# Reading a nanobody interface with a D-Ala-D-Ala carboxypeptidase family metallohydrolase

The starting design is a 115-residue nanobody (VHH) that rests against helices and loops of its target, a D-Ala-D-Ala carboxypeptidase family metallohydrolase from Pseudoalteromonas. All structures and binding effects here are computational predictions, with no experimental measurements behind them.

Starting design: QLQLVESGGGLVQAGGSMRLSCAASRNISTDIMGWHRQAPGKQRELVAKIFEEFASYADSVKGRFTISRDNTKNTVYLQMNSLKVEDTAVYYCAAYVRSPRRTYWGQGTQVTVSS

Target sequence: MTEPSTKDFKAVELRCKCAECDRQVPNECDPYALRMLQTLRTRVGVPLVLNSAYRCANHPDEAKKEKPGTHHKGVAFDIRVPYGRLRMRIIEEALKLGAKGFGFGKTFLHIDFRMQNEATSWDYN

Predicted structure:
């Protein structure tokens, strides 16, 4: 059983960054969602830097939730990309690939491949 | 431009198994394919998706349902095991075509699970 990774996203960068895991615990990214991330990277044509991917149950942002969040389900990725044309390109390609959650930070974009019909969006203010 | 025809539905007893098929009118090997279902009085919900060999499932069916495809027959399957009465619904095949971006739907096949 091999830890999830792709050509352009190594296993360690997908790992939970909480103080307990400290990137030392294998990630549990969903294989489908990870394939979508790799396809997105290929279609966008430039490197995508991740601020976050898999989050364990003890991650501070996860531990306060009543239900597993999309990062804990392994279907969410926070991409370091500010406002601008590249962000819009990423959104366009992610929509084509079936991403359904879009969170808008000033310096990063959250995307996720949650299992639902309708897309949704929010900001982090 | 793309037609999807579901088959394989019918009546089955709880705990039983059933396989649905979705025949496509053209090659679908590069498309994202999925199954949705709609029970009476409820909204249509996504059940499973497949891209290449990678599949994803709704929590309510994970471990019981398996999506697969046979690209030589342009066909997608949904193997449904350990069926429950709450699985009763019309099941729709979908193709999520990216260029041009459009979702194609079949007409649906009824699955009825009796206790």
């Amino acid at each position: 059983m091999t830890e999830p990774s792709t050509k352009d996203f190594k296993a360690v960068e997908l790992r939970c960054k909480c103080a307990e895991c400290d990137r030392q615990v294998p990630n549990e990214c969903d294989p489908y969602a990870l394939r979508m991330l790799q396809t997105l990277r290929t279609r966008v044509g430039v490197p995508l830097v991740l601020n976050s991917a898999y989050r364990c149950a003890n991650h501070p942002d996860e531990a306060k939730k009543e239900k597993p969040g999309t990062h804990h389900k392994g279907v969410a990725f926070d991409i370091r990309v500010p406002y601008g044309r590249l962000r819009m390109r990423i959104i366009e390609e992610a929509l084509k690939l079936g991403a359904k959650g879009f969170g808008f930070g000033k310096t990063f974009l959250h995307i996720d491949f949650r299992m639902q019909n309708e897309a949704t969006s929010w900001d982090y203010n | 431009q793309l037609q999807l025809v579901e088959s394989g539905g019918g009546l089955v007893q709880a705990g039983g198994s059933m396989r649905l098929s979705c025949a496509a009118s053209r090659n679908i090997s590069t498309d994202i394919m999925g199954w949705h279902r709609q029970a009476p009085g409820k909204q249509r919900e996504l059940v499973a998706k497949i891209f290449e060999e990678f599949a994803s499932y709704a929590d309510s069916v994970k471990g019981r349902f398996t999506i697969s495809r046979d690209n030589t027959k342009n066909t997608v399957y949904l193997q449904m095991n350990s069926l429950k009465v709450e699985d009763t619904a019309v099941y729709y095949c979908a193709a999520y075509v990216r260029s041009p971006r459009r979702t194609y739907w079949g007409q649906g096949t009824q699955v009825t699970v009796s206790s």

Residues are numbered sequentially along each chain, not by an antibody scheme.

The binder's CDR2 region supplies much of the contact. Its Phe51 lies against target Arg35 and Met36, its Phe54 covers target Pro31, Tyr32 and Arg35, and its Glu52 forms a salt bridge with that same arginine. Binder Lys49 and Ser56 both meet target Tyr32, and the lysine also reaches target Met115.

In the binder's framework, Leu46 touches target Met115, His36 and the Arg44 backbone hydrogen-bond to target Asn117, and Asp59 pairs with target Lys73. Ile32 of CDR1 rests on target Leu97, while Arg98 of CDR3 lies against target Lys96 and near the similarly charged target Arg43.

Each variant is made from, and compared with, the baseline: the best design so far.

## Ala58Gly

Q: Does Ala58Gly in CDR2 improve complementarity at the interface with the target?

A: No, predicted binding is about unchanged. Alanine and glycine both only graze target Met115, so the methyl group seems to contribute little. A new contact between binder Arg101 and target Leu95 brings no evident benefit, and Ala58 stays.

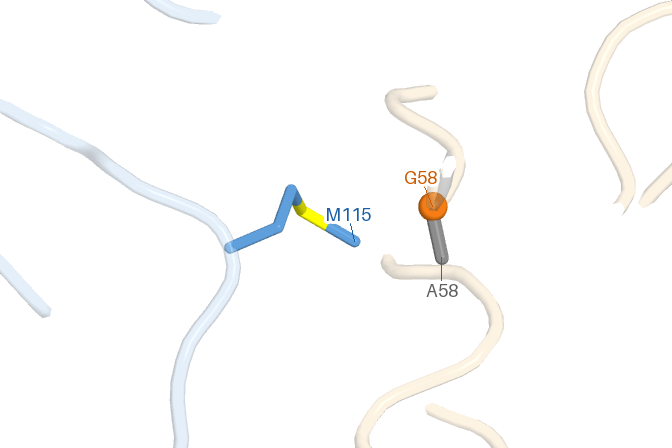
Ala58Gly beside target Met115, with the old side chain in gray, the new one in orange and the target's residues in blue. Each close-up shows one of several predicted models, with close polar atoms joined by dashes; the discussion ignores those that don't recur across predictions.

## Glu52Tyr

Q: Say we engineer Glu52Tyr into the binder's CDR2. Gain, loss, or no real change in binding?

A: A large predicted loss. Glutamate pairs with target Arg35, and neutral tyrosine cannot form that salt bridge. This is a plausible cause, though the variant cannot be placed reliably on the target. The baseline keeps Glu52.

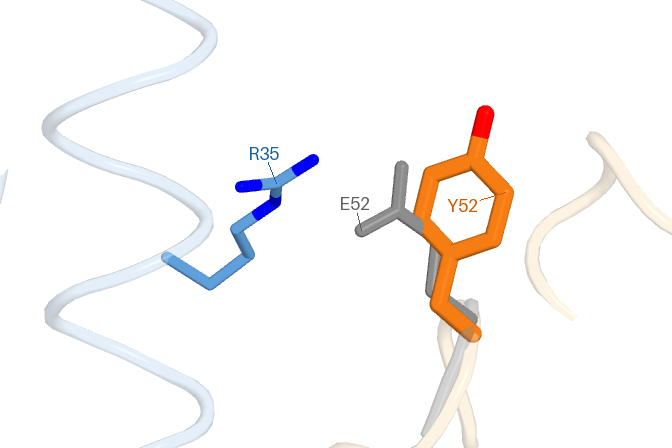
Glu52Tyr shown with target Arg35.

## Glu52Asp

Q: In terms of binding, is the Glu52Asp variant an improvement or a regression over the baseline?

A: A predicted regression, so it is set aside. Aspartate still forms the salt bridge with target Arg35, which suggests that charge alone is not enough. Being one methylene shorter, it may reach its partner in a less favorable geometry.

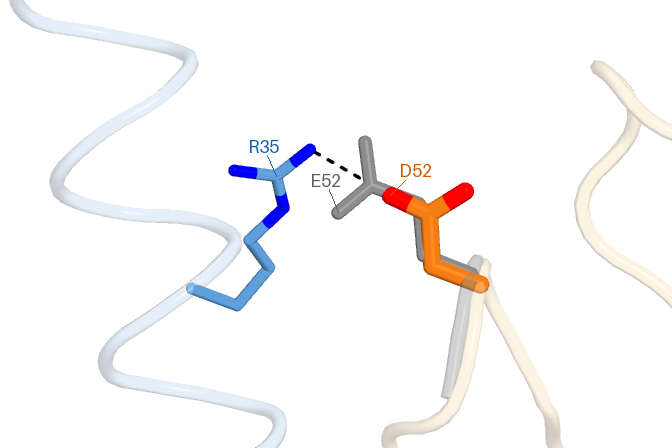
Glu52Asp shown with target Arg35.

## Ala55Gly

Q: Is the Ala55Gly variant going to bind the target worse?

A: No, it is predicted to bind better, and it becomes the baseline. This CDR2 position only brushes target Tyr32, before and after. Elsewhere, binder Ile32 gains contact with target Met36, while binder His36 loses its hydrogen bond to target Asn117. These contacts do not clearly explain the gain; glycine's backbone freedom may let the loop settle more comfortably.

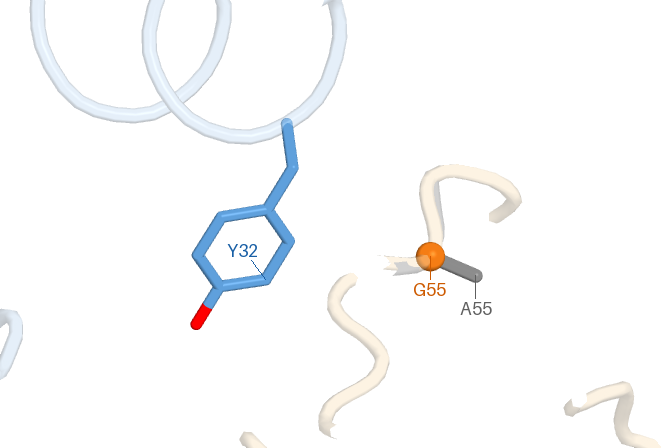
Ala55Gly beside target Tyr32.

## Ser56Ala

Q: How would binding to the target shift if the binder took on Ser56Ala in CDR2?

A: It is predicted to strengthen. Serine lies against target Tyr32, and alanine keeps that contact while adding target Met115. Shedding the hydroxyl probably suits a spot between an aromatic ring and a nonpolar methionine. The baseline is now Ala55Gly+Ser56Ala.

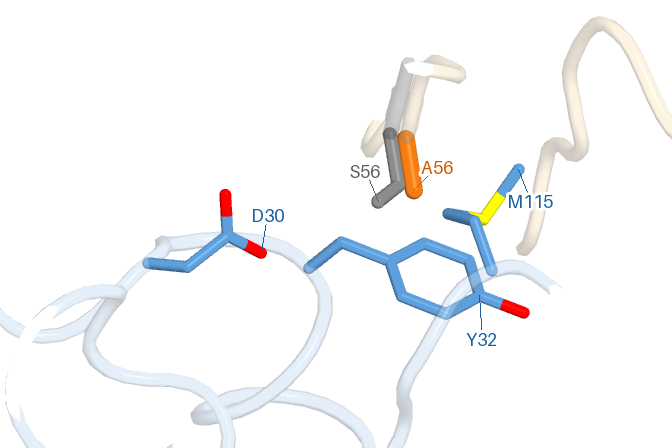
Ser56Ala among target Asp30, Tyr32 and Met115.

## Phe54Met

Q: Does Phe54Met in CDR2 improve the fit with the target?

A: No, modelled binding worsens, and Phe54 stays. Methionine touches the same target residues, Pro31, Tyr32 and Arg35, and binder Glu53 even gains a salt bridge to that arginine. The contacts alone do not account for the loss, but a flexible chain may cover this helix surface less well than a flat ring.

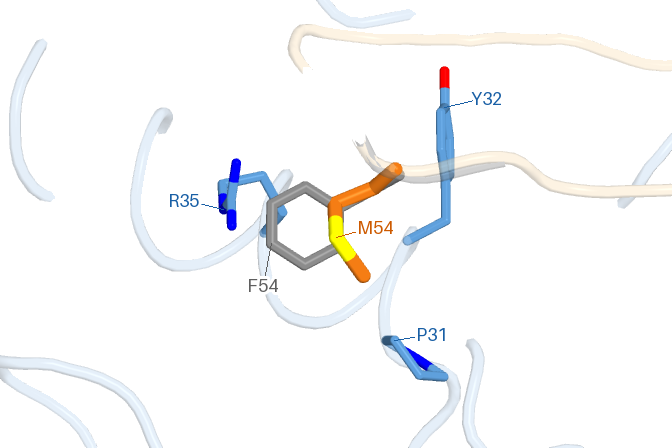
Phe54Met with target Pro31, Tyr32 and Arg35.

## Phe54Tyr

Q: Suppose the binder carries Phe54Tyr. Gain, loss, or no real change in binding?

A: No real change is predicted. Tyrosine preserves both the aromatic ring and the contacts with target Pro31, Tyr32 and Arg35. Its hydroxyl appears to be tolerated without adding anything, so the baseline stands.

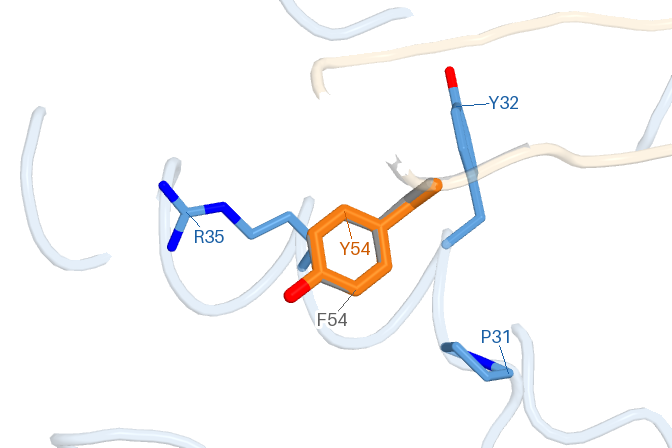
Phe54Tyr with target Pro31, Tyr32 and Arg35.

## Lys49Phe

Q: For binding, is Lys49Phe in CDR2 an improvement or a regression over the baseline?

A: A severe regression in the prediction, so Lys49 is retained. Lysine fits against target Tyr32 and Met115, whereas the variant has no dependable bound arrangement. A rigid ring may not fit where a slender, flexible chain does, and losing the charge could also matter.

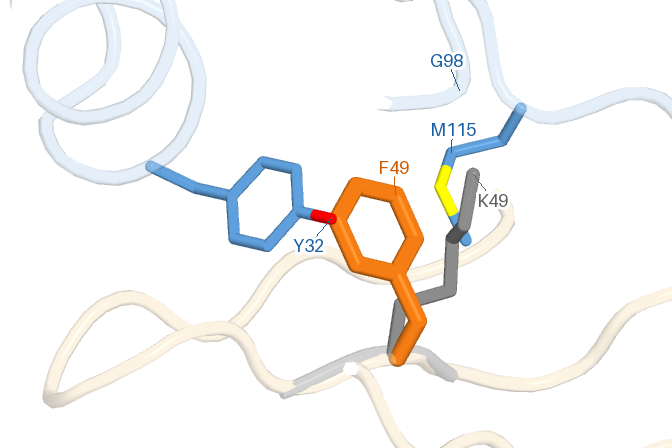
Lys49Phe laid onto the earlier design's pose, with target Tyr32, Gly98 and Met115.

## Phe51Ser

Q: Is the CDR2 variant Phe51Ser going to bind the target worse?

A: Yes, it is computed to bind far worse and is dropped. In the current baseline, the ring spans target Tyr32, Arg35 and Met36. The variant's position on the target is uncertain, but small, polar serine probably leaves much of that helix face uncovered.

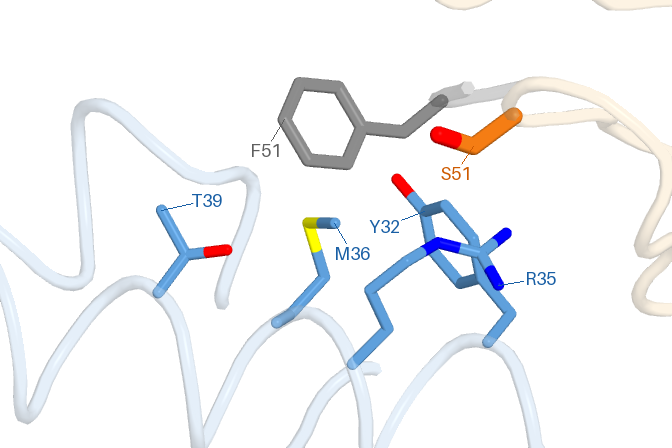
Phe51Ser with target Tyr32, Arg35, Met36 and Thr39.

## Phe54Ala

Q: How would binding shift if the binder took on Phe54Ala?

A: It is expected to weaken. Alanine still meets target Tyr32 but no longer reaches target Pro31 or Arg35. Together with the methionine and tyrosine variants, this points to a preference for an aromatic ring, and Phe54 remains.

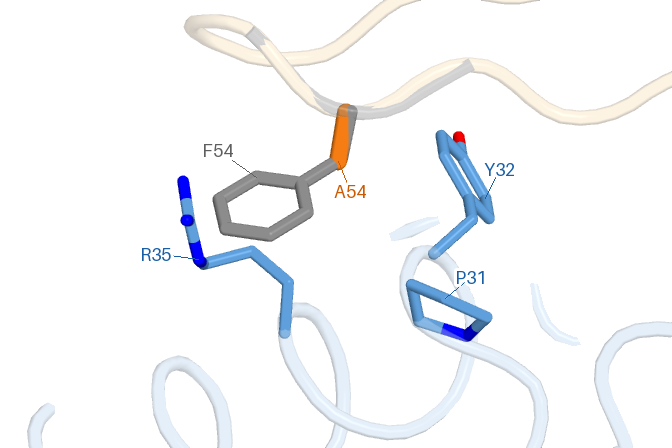
Phe54Ala with target Pro31, Tyr32 and Arg35.

## Phe51Leu

Q: Does Phe51Leu improve complementarity with the target?

A: No, predicted binding worsens sharply. Leucine holds on to target Met36 but loses target Tyr32 and Arg35, and binder Ile32 comes away from target Leu97. Hydrophobicity alone seems insufficient here, with the ring's breadth likely important too. Phe51 stays.

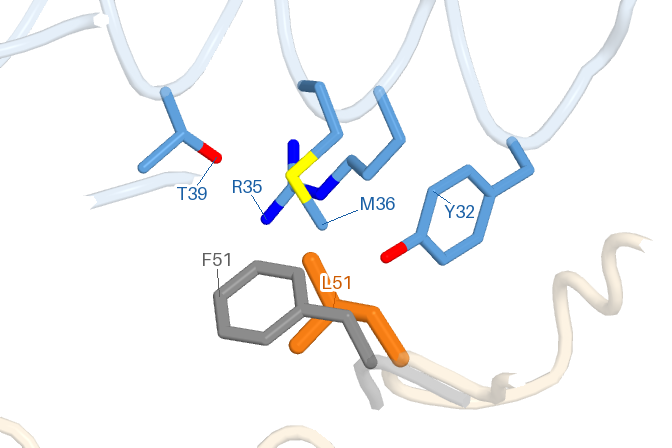
Phe51Leu with target Tyr32, Arg35, Met36 and Thr39.

## Ala58Phe

Q: Say we build Ala58Phe into the binder. Gain, loss, or no real change in binding?

A: A predicted loss, and the baseline keeps alanine. Despite its size, phenylalanine only skims target Met115, just as alanine does. The contacts offer no explanation, though the added bulk may be awkward to accommodate.

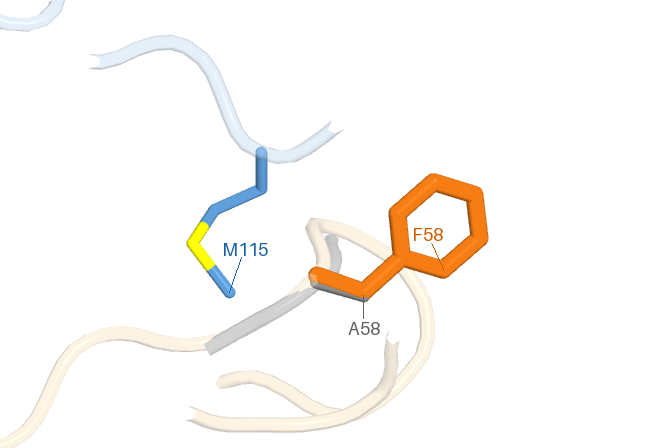
Ala58Phe beside target Met115.

## Arg98Tyr

Q: In terms of binding, is Arg98Tyr in CDR3 an improvement or a regression?

A: Neither; it is predicted to perform on par, and Arg98 stays. The baseline arginine lies against target Arg43 despite their like charges. Tyrosine removes that repulsion, contacts target Arg43 and Lys96, and hydrogen-bonds to target Glu93. Binder Ile32 loses touch with target Met36, however, which may offset the local gains.

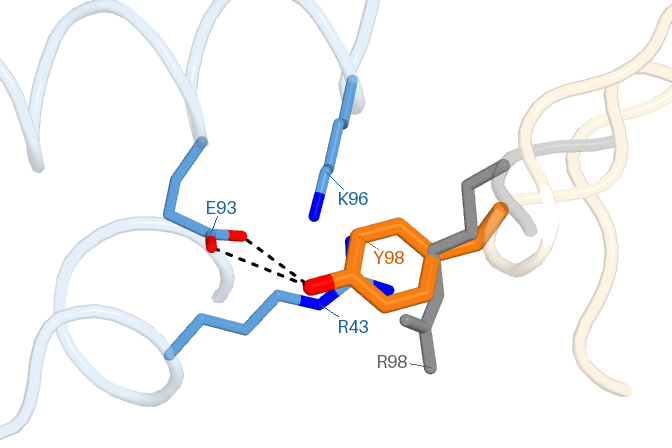
Arg98Tyr with target Arg43, Glu93 and Lys96.

## Arg98Lys

Q: Is the Arg98Lys variant going to bind the target worse?

A: No, about equally in the prediction. Lysine keeps a positive charge near target Arg43 but no longer rests against it. With arginine, tyrosine and lysine performing alike, this position appears tolerant. The baseline is unchanged.

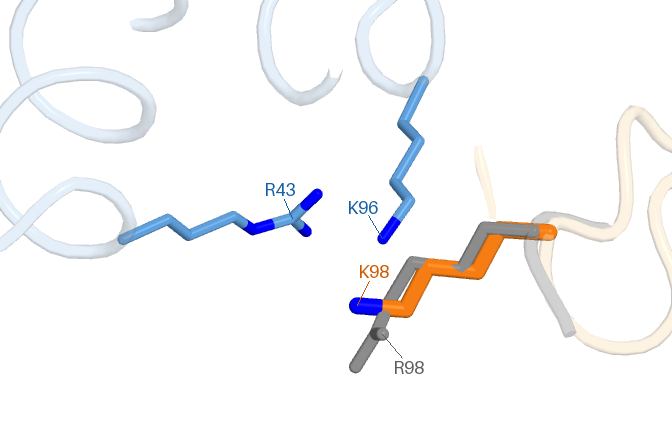
Arg98Lys with target Arg43 and Lys96.

## Arg101Tyr

Q: How would binding to the target shift with Arg101Tyr in CDR3?

A: It is expected to strengthen. Arginine leans on target Leu95, whereas tyrosine hydrogen-bonds to that residue's backbone and lies against target Lys96. Binder Arg98 also gains a salt bridge to target Glu93, although binder Ile32 loses contact with target Met36. A neutral ring probably suits the neighboring lysine better than another positive charge does. The baseline becomes Ala55Gly+Ser56Ala+Arg101Tyr.

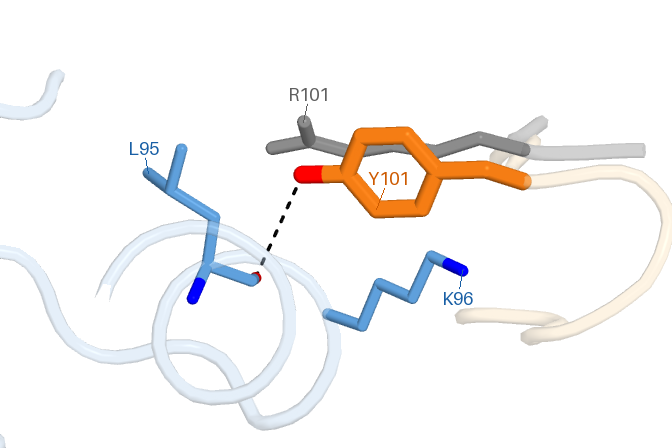
Arg101Tyr with target Leu95 and Lys96.

## Ile32Glu

Q: Does Ile32Glu in CDR1 make the interface more complementary?

A: No, computed binding is far worse, so Ile32 stays. The mutation trades nonpolar contact with target Leu97 for a hydrogen bond to target Tyr32, probably poor compensation for putting a charge in a hydrophobic spot. Binder Arg98 also leaves target Arg43 and its salt bridge with target Glu93, instead touching target Lys96 and hydrogen-bonding to its backbone. Added contact between binder Phe51 and target Tyr32 does not rescue the variant.

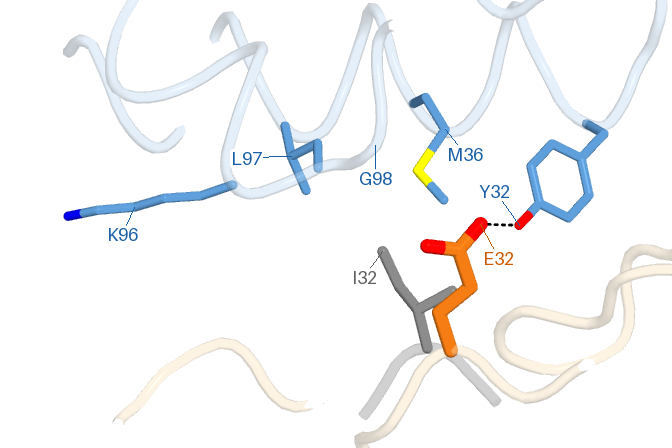
Ile32Glu among target Tyr32, Met36, Lys96, Leu97 and Gly98.

## Glu52Tyr on Ala55Gly+Ser56Ala+Arg101Tyr

Q: Say we engineer Glu52Tyr into the present baseline. Gain, loss, or no real change in binding?

A: A predicted loss again, though milder than in the starting design. The salt bridge to target Arg35 disappears, and tyrosine finds no lasting partner. Binder Ile32, Phe51 and Arg98 gain contacts with target Met36, Tyr32 and Lys96, respectively, but these apparently cannot replace the charge pair. Glu52 is kept.

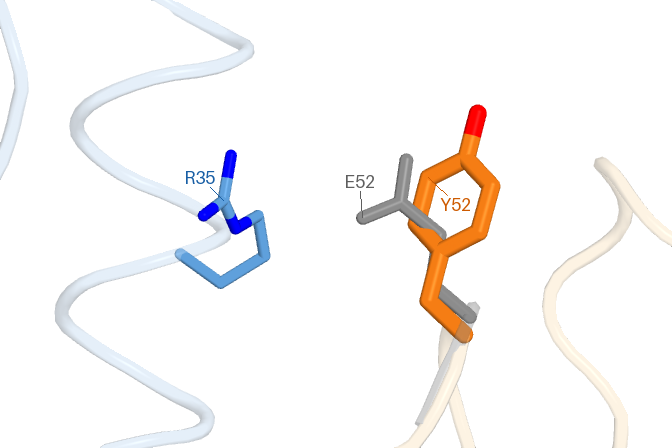
Glu52Tyr shown with target Arg35.

## Ala56Val

Q: For binding, is Ala56Val an improvement or a regression over the baseline?

A: A modelled regression, so Ala56 stays. Valine touches target Tyr32 and Met115 as alanine does, but binder Leu46 loses contact with target Gln116. The branched side chain may be too bulky here, nudging the target loop away from the framework.

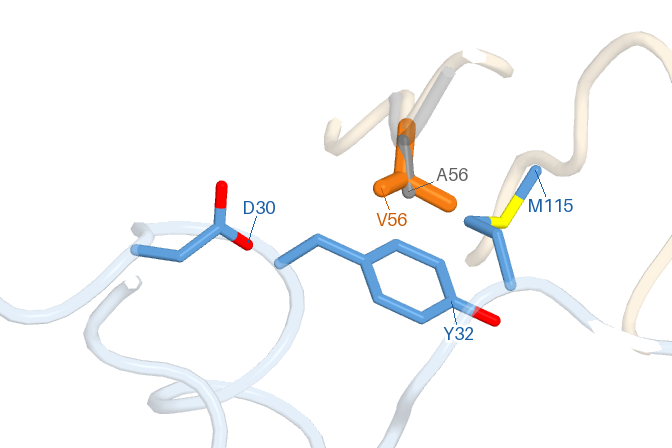
Ala56Val among target Asp30, Tyr32 and Met115.

## Ala55Gly+Ser56Ala+Arg101Tyr

The best design of the series carries Ala55Gly+Ser56Ala+Arg101Tyr. It is predicted to bind far better than the starting design, and its interface is modelled with confidence.

Final design: QLQLVESGGGLVQAGGSMRLSCAASRNISTDIMGWHRQAPGKQRELVAKIFEEFGAYADSVKGRFTISRDNTKNTVYLQMNSLKVEDTAVYYCAAYVRSPYRTYWGQGTQVTVSS

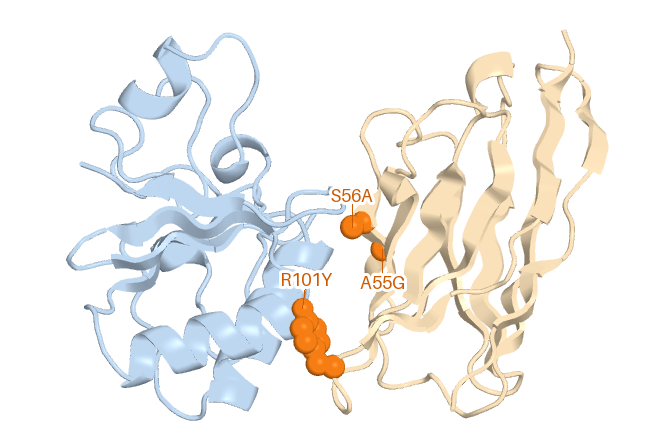
The whole final complex, with the target in pale blue, the binder in pale orange and the Ala55Gly+Ser56Ala+Arg101Tyr side chains as orange spheres.

## What this target wants from a binder

The predictions favor a binder that covers the target helix bearing Pro31, Tyr32, Arg35 and Met36 with aromatic rings: phenylalanine at binder position 51, and phenylalanine or tyrosine at 54. Binder Glu52 is the preferred partner for target Arg35, with the binder's slender Lys49 and nonpolar Ile32 supporting this core. Framework contacts with target Lys73, Met115 and Asn117 are present in the final design too, though no variant tests the framework residues that make them.

Around the core, the predictions favor glycine at binder position 55, a small nonpolar alanine at 56, and tyrosine at 101 to engage target Leu95 and Lys96. Binder position 98 accepts arginine, lysine or tyrosine, and 58 accepts alanine or glycine.

The binder changes to avoid, by these predictions, are replacing the rings at 51 or 54 with nonaromatic side chains, shortening or removing the acid at 52, putting a negative charge at 32, placing a bulky ring at 49 or 58, and adding a branched side chain at 56.